# Fitting a minibinder to an EthD family reductase

A tryptophan on a short helical stretch is the landmark of this site on an EthD family reductase from Actinomycetes. Around it lie hydrophobic strand residues and helices bearing acidic side chains. The binder is a 69-residue minibinder. Every structure and outcome here is a computed prediction, untested by experiment.

Target sequence: MYTIVILTRPMAGMGREDFLEHYRTTHYDLATKIPGLLYYQQAEVAHGAEGWGVGDEAFPTHVGLSTYTFASREDAEAGFASAEGVAVDADTGTFMDWPSVLFAPATVIQSFGSPV

Starting binder: DEDEDEDEDEDDGNIIDLMARMFRLMRRLKNGEADAGDPSVRTRIRSLAKRAERLGMLSAAAALLSFLQ

Predicted complex (target, then binder):
């Protein structure tokens, strides 16, 4: 199992609600079409007094948390290189702040529980 | 040859490794940990962006290239 965890924030001038609406509609529809994708999850990150008690609040300024899970690294490579993966990249450029994206590809060590 | 320095290692890694390197560099540029005025950093920006363009990742490439302006 190979997973990619991505933290995102709105592009300059976009409000949180507009970001989340695009994220959960257009971006979700594009992302779920990626070939070889076994599991995809979107989550809204809790901020500030809601859950992240960081000093200057610099680190958890992100709004969206995405998880893309594939059977292997090779499958993830093929999925992101596909026409569908290219479409997700193009959509990301319409609403996400690219320089602040945190991108964490990872080999899954263990899993427990049921899909949500 | 300006294409070959670090790109050979990064191309052997795949699109996922390329994306990870692009995001890491952009974060460092945004945080001031890398200097876009440094010729070696500018070469790396262009190299990574060119590879991203070849894979159709035009939005990511444009974001990285914006640091050269």
């Amino acid at each position: 199992m190979y997973t990619i965890v991505i933290l995102t924030r709105p592009m300059a001038g976009m409000g949180r609600e507009d970001f989340l609406e695009h994220y959960r509609t257009t971006h979700y529809d594009l992302a779920t079409k990626i070939p070889g994708l076994l599991y995809y999850q979107q989550a809204e990150v809790a901020h500030g007094a809601e859950g992240w008690g960081v000093g200057d609040e610099a680190f958890p300024t992100h709004v969206g948390l995405s998880t893309y899970t594939f059977a292997s690294r090779e499958d993830a490579e093929a999925g992101f290189a596909s026409a569908e993966g290219v479409a997700v990249d193009a959509d990301t450029g319409t609403f996400m702040d690219w320089p602040s994206v945190l991108f964490a590809p990872a080999t899954v060590i263990q899993s427990f529980g049921s899909p949500v | 040859d300006e294409d070959e320095d670090e790109d050979e290692d990064e191309d052997d890694g795949n699109i996922i490794d390329l994306m990870a390197r692009m995001f890491r560099l952009m974060r460092r540029l945004k945080n001031g940990e890398a200097d876009a005025g440094d010729p070696s950093v500018r070469t790396r920006i262009r190299s990574l962006a060119k590879r991203a363009e070849r894979l159709g990742m035009l939005s990511a490439a444009a974001a990285l290239l914006s640091f050269l302006q």

The landmark is the target's W98, which both helix 1 and helix 3 of the binder reach. Each mutant is made from the best design so far, the incumbent, and compared with it.

## Around W98 and P99

The first edit is F67L, in binder helix 3, where the phenylalanine rests against target P99. With F67L in place, the binder is predicted to bind about as well, and the starting design stays. Leucine makes no steady target contact, so the ring's contact with P99 seems dispensable here.

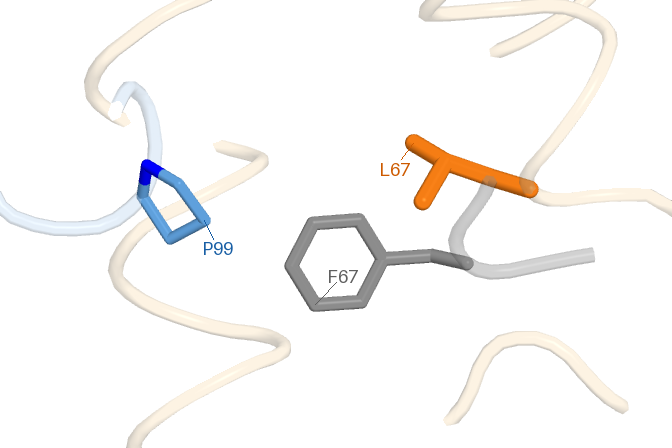
F67L beside target P99, with the old side chain gray, the new one orange and target residues blue. Dashes in these pictures mark polar contacts in a single prediction; the text goes by what most predictions agree on, which may be fewer bonds.

F23G removes a helix 1 ring that lies against target W98, V101 and F103. After this edit, predicted affinity is about the same, and the incumbent stands. Glycine only grazes W98, while binder A63 picks up target P99. Perhaps the ring's bulk costs about as much as its contacts earn.

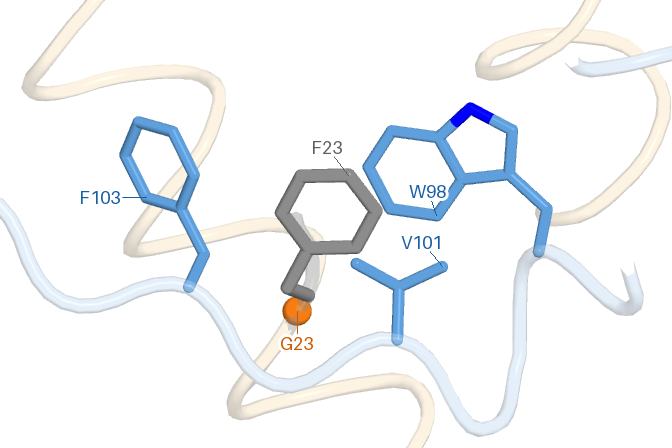
F23G with target W98, V101 and F103.

## The start of helix 1

Binder I15 leans on the target helix carrying E77, F80 and A81. For I15N, the computation gives far weaker binding, and the edit is dropped. The mutant has no reliable pose to inspect, but a polar amide is plausibly a poor partner for this largely greasy patch.

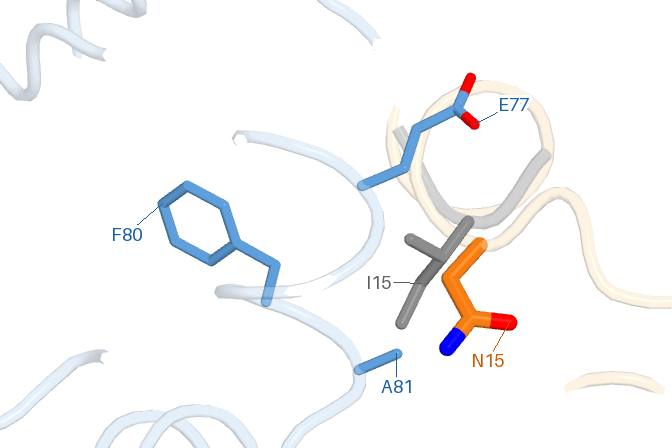
I15N with target E77, F80 and A81.

I15P replaces the same isoleucine with proline. Against the incumbent, the computed outcome is negative for binding, and I15 stays. Again the binder's placement is uncertain, so no contacts explain the result.

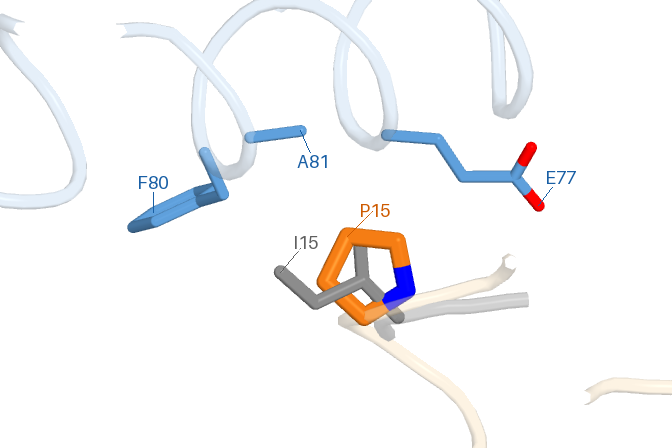
I15P with target E77, F80 and A81.

## Helix 1 along the target's strands

F23V puts a small branched side chain where the ring meets target W98, V101 and F103. Carrying F23V, the binder is expected to attach far more firmly, and this mutant becomes the incumbent. Valine keeps V101 and F103. Elsewhere, binder M19 reaches target W98, binder M57 meets target V86, and binder S59 hydrogen-bonds to the backbone of target A90. Valine probably lets both helices settle against the target while supplying packing that glycine cannot.

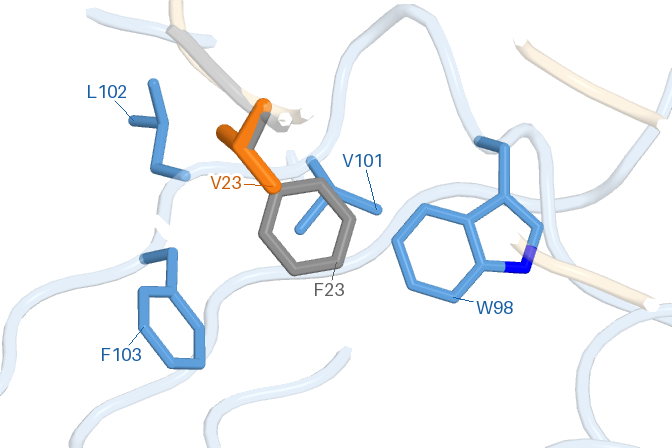
F23V with target W98, V101, L102 and F103.

I16W enlarges a residue nestled among target I4, A76, E77, F80, F103 and P105. Modelled binding is greatly diminished, so I16 stays. Tryptophan retains much of this pocket but loses A76 and E77. Binder I15 also leaves target F80 and A81, and binder V23 leaves target F103, suggesting that the large ring props helix 1 away.

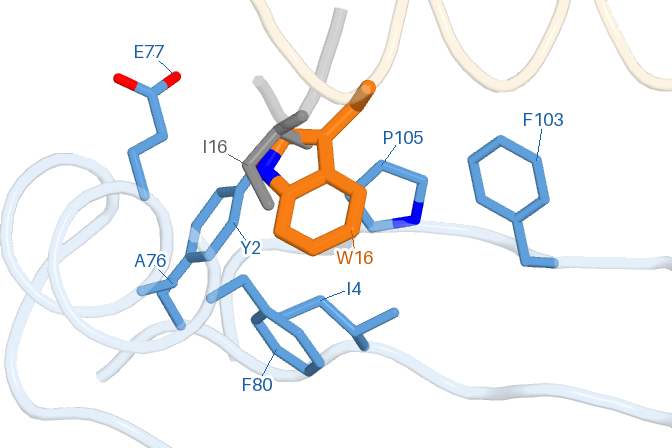
I16W with target Y2, I4, A76, E77, F80, F103 and P105.

## The two ends of helix 1

The next mutant combines N14S and K30R. In the incumbent, N14, in the loop before helix 1, hydrogen-bonds to target R73, while K30 touches target P99 and lies near the like-charged target R9. With both edits in place, the binder is predicted to bind better, and both are carried forward. S14 hydrogen-bonds to R73 and E77, and the backbones of binder I15 and I16 also bond to E77. R30 keeps lysine's neighbors and adds a salt bridge to target D97. Better polar anchoring at either end could explain the gain, but neither edit is tested alone.

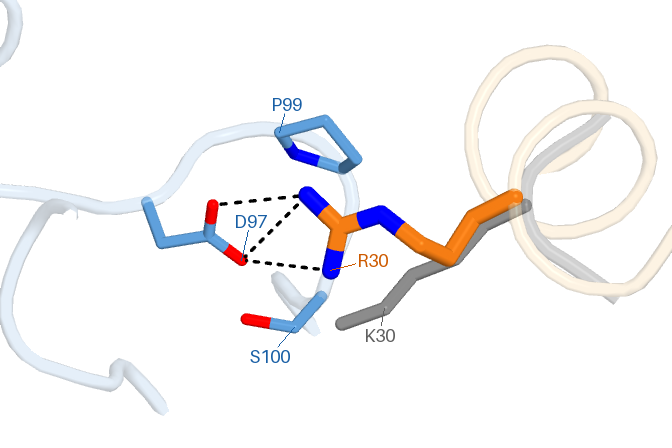
K30R with target D97, P99 and S100.

I16K brings a charge to the isoleucine that now packs against target Y2, I4, A76, E77, F103 and P105. Predicted affinity is far lower, and the edit is discarded. No trustworthy pose emerges. Burying lysine among mostly nonpolar residues is likely costly, even with E77 nearby.

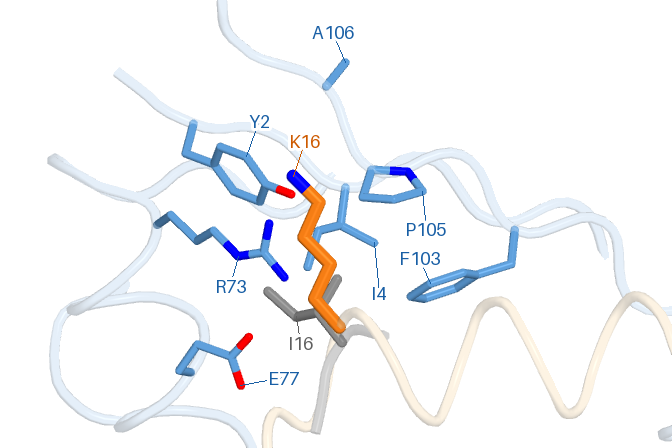
I16K, laid onto the earlier design's pose, with target Y2, I4, R73, E77, F103, P105 and A106.

## Small side chains facing F103, D89 and W98

A20D and S59V arrive together. A20, in helix 1, sits on target F103; S59, in helix 3, packs against target D89 and hydrogen-bonds to the backbones of D89 and A90. The pair is computed to bind far more weakly and is not kept. The model finds no dependable pose. A carboxylate against an aromatic ring and the loss of serine's hydroxyl are both plausible causes, and this mutant cannot separate them.

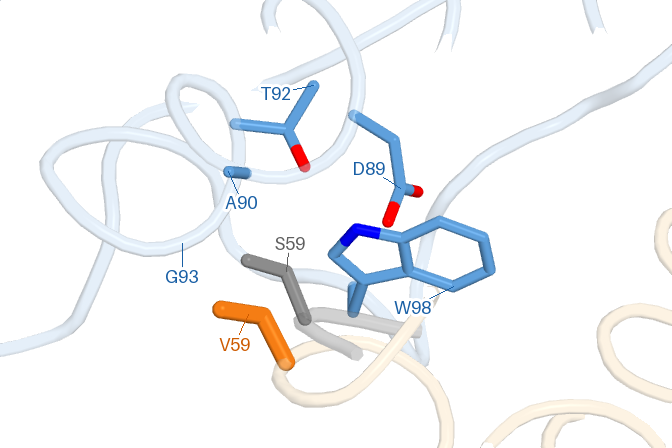
S59V with target D89, A90, T92, G93 and W98.

S59K alone changes that serine bonded to target D89 and A90. Relative to the incumbent, the predicted outcome is strongly negative, so serine remains. Lysine lies against target A90 and G93 without serine's hydrogen bonds. Binder L58 loses its backbone bond to D89, and binder M19 loses target W98. A long side chain apparently keeps helix 3 from seating closely.

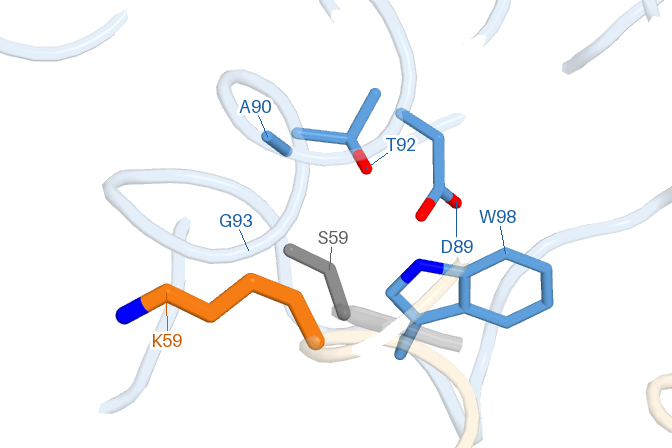
S59K with target D89, A90, T92, G93 and W98.

A63P alters a helix 3 alanine that touches target W98. Carrying it, the binder is expected to hold less firmly, and the incumbent stands. Proline still touches W98, so local contacts explain little. It lacks a backbone NH and may distort the helix.

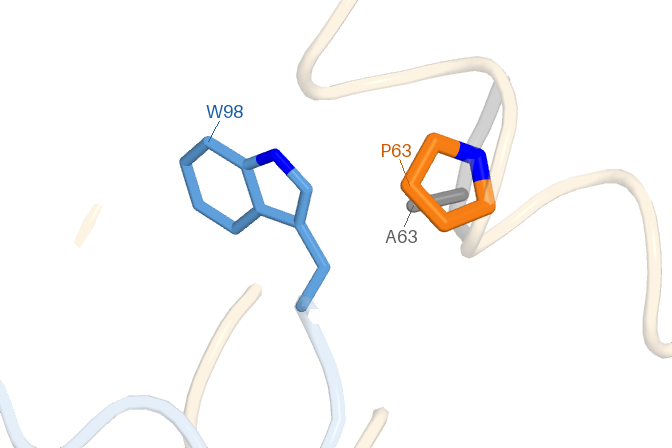
A63P with target W98.

A20T enlarges the alanine resting on target F103. Predicted binding is roughly preserved, and alanine is retained. Threonine only brushes target F103 and P105, while binder I16 loses target A76. A small neutral substitute seems to be tolerated without adding anything.

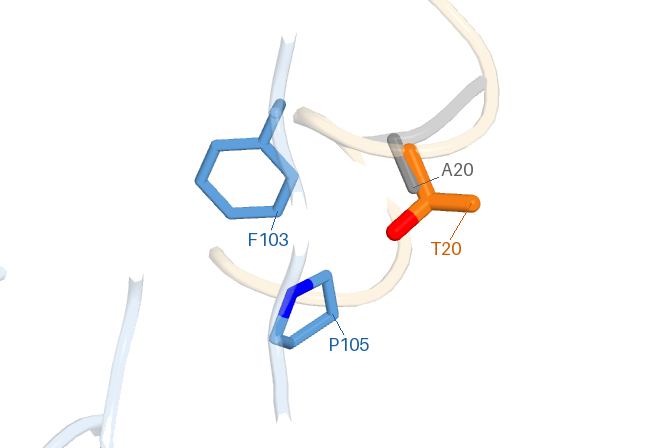
A20T with target F103 and P105.

## The first turn of helix 1

I15P is now made on the incumbent carrying N14S, F23V and K30R, where I15 contacts target E77 and F80 and bonds to E77 through its backbone. With proline in place, the binder is predicted to bind better, and this mutant becomes the incumbent. P15 covers target E77, F80 and A81, and binder S59 gains hydrogen bonds to target W98 and the G93 backbone. Proline often suits a helix's first turn, yet this same edit fared worse in the starting design. Its value evidently depends on context, perhaps the neighboring S14 or the seating that V23 allows.

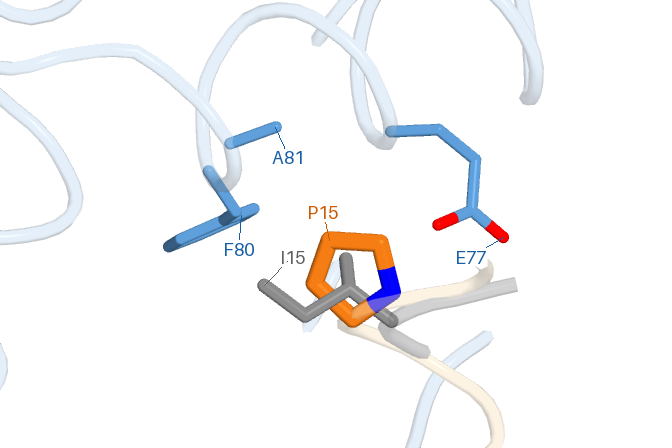
I15P with target E77, F80 and A81.

## The P99 edge and the flank of W98

F67A shortens the helix 3 phenylalanine lying on target P99. After this edit, modelled affinity is far lower, so F67 stays. Alanine has no steady target contact, binder M26 and R30 both lose P99, and R30 loses its salt bridge to target D97. Leucine also lacked steady contact but was tolerated in the starting design, so bulk here may matter chiefly by supporting neighboring binder residues.

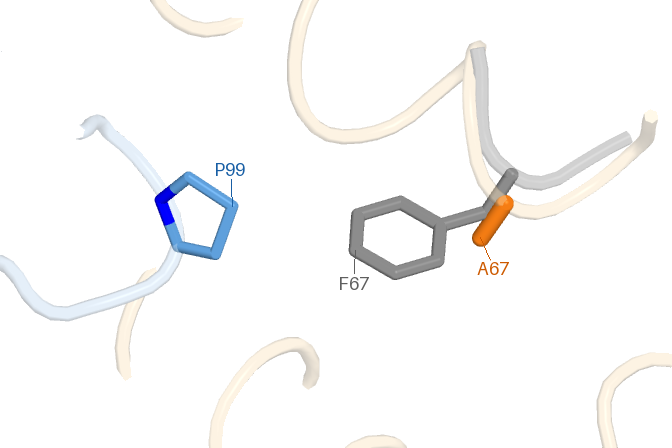
F67A with target P99.

M26Q changes a helix 1 methionine that spans target W98 and P99. The computation gives much weaker binding, and methionine is kept. Glutamine scarcely reaches either residue, and the bonds from binder R30 to target D97 and binder S59 to target W98 disappear. Since the two side chains are similar in length, polarity is the likely problem.

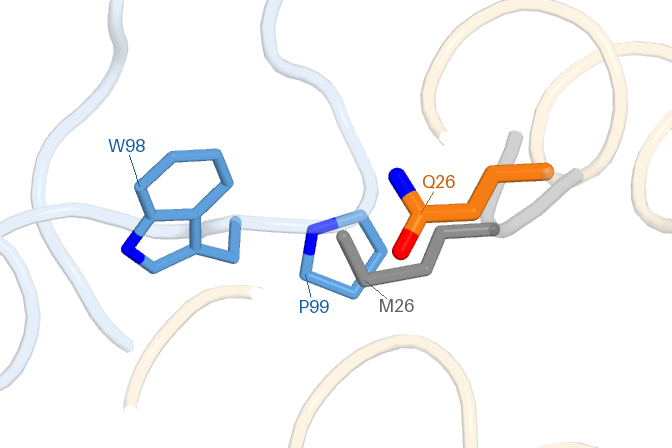
M26Q with target W98 and P99.

V23A and L58E come as a pair. V23 packs against target V101, and L58, in helix 3, bonds to target D89 through its backbone. Compared with the incumbent, the computed outcome is strongly negative, and neither edit is kept. A23 only skims target W98, V101 and F103. E58 retains the backbone bond, but binder S59 loses W98. Lost packing or a new negative charge near D89 could be responsible; their effects are not separated.

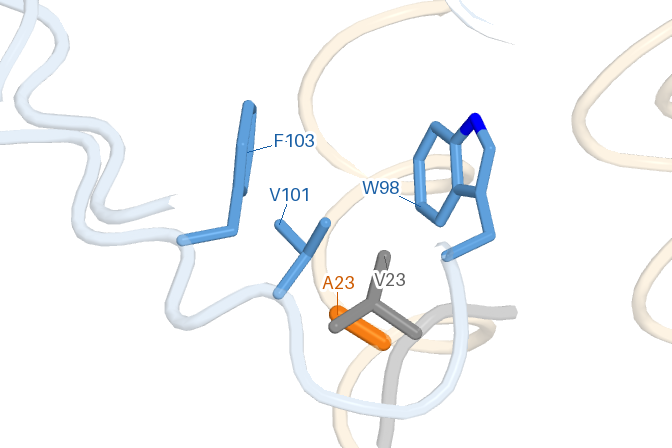
V23A with target W98, V101 and F103.

## What this target wants

The best design carries N14S, I15P, F23V and K30R. It is predicted to bind far better than the start, with a confidently modelled interface.

Final binder: DEDEDEDEDEDDGSPIDLMARMVRLMRRLRNGEADAGDPSVRTRIRSLAKRAERLGMLSAAAALLSFLQ

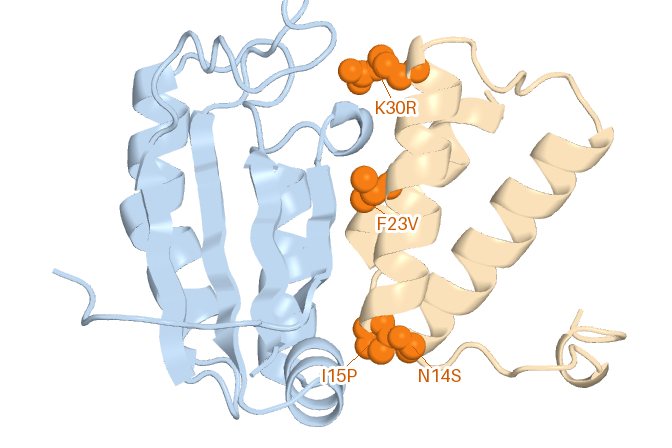
The final complex, with the target pale blue, the binder pale orange and side chains that differ from the start as orange spheres.

The predictions favor a closely fitted, nonpolar face on binder helix 1: isoleucine at 16 in the pocket by target I4, F103 and P105, a small neutral residue at 20, valine at 23 against target V101, and methionine at 26 across target W98 and P99. Binder M19 and A63 also pack on W98, and position 67 appears to need a bulky hydrophobic side chain.

Around this core, they favor serine at binder 59, hydrogen-bonding to target W98 and the backbone near D89. Serine at 14 and arginine at 30, facing target E77 and D97, are favored as a pair. Proline at 15 helps only in the later design that has this pair and V23.

They disfavor tryptophan or lysine at binder 16, polar amides at 15 or 26, lysine at 59, proline at 63 and alanine at 67. The pairs A20D with S59V and V23A with L58E are also best avoided.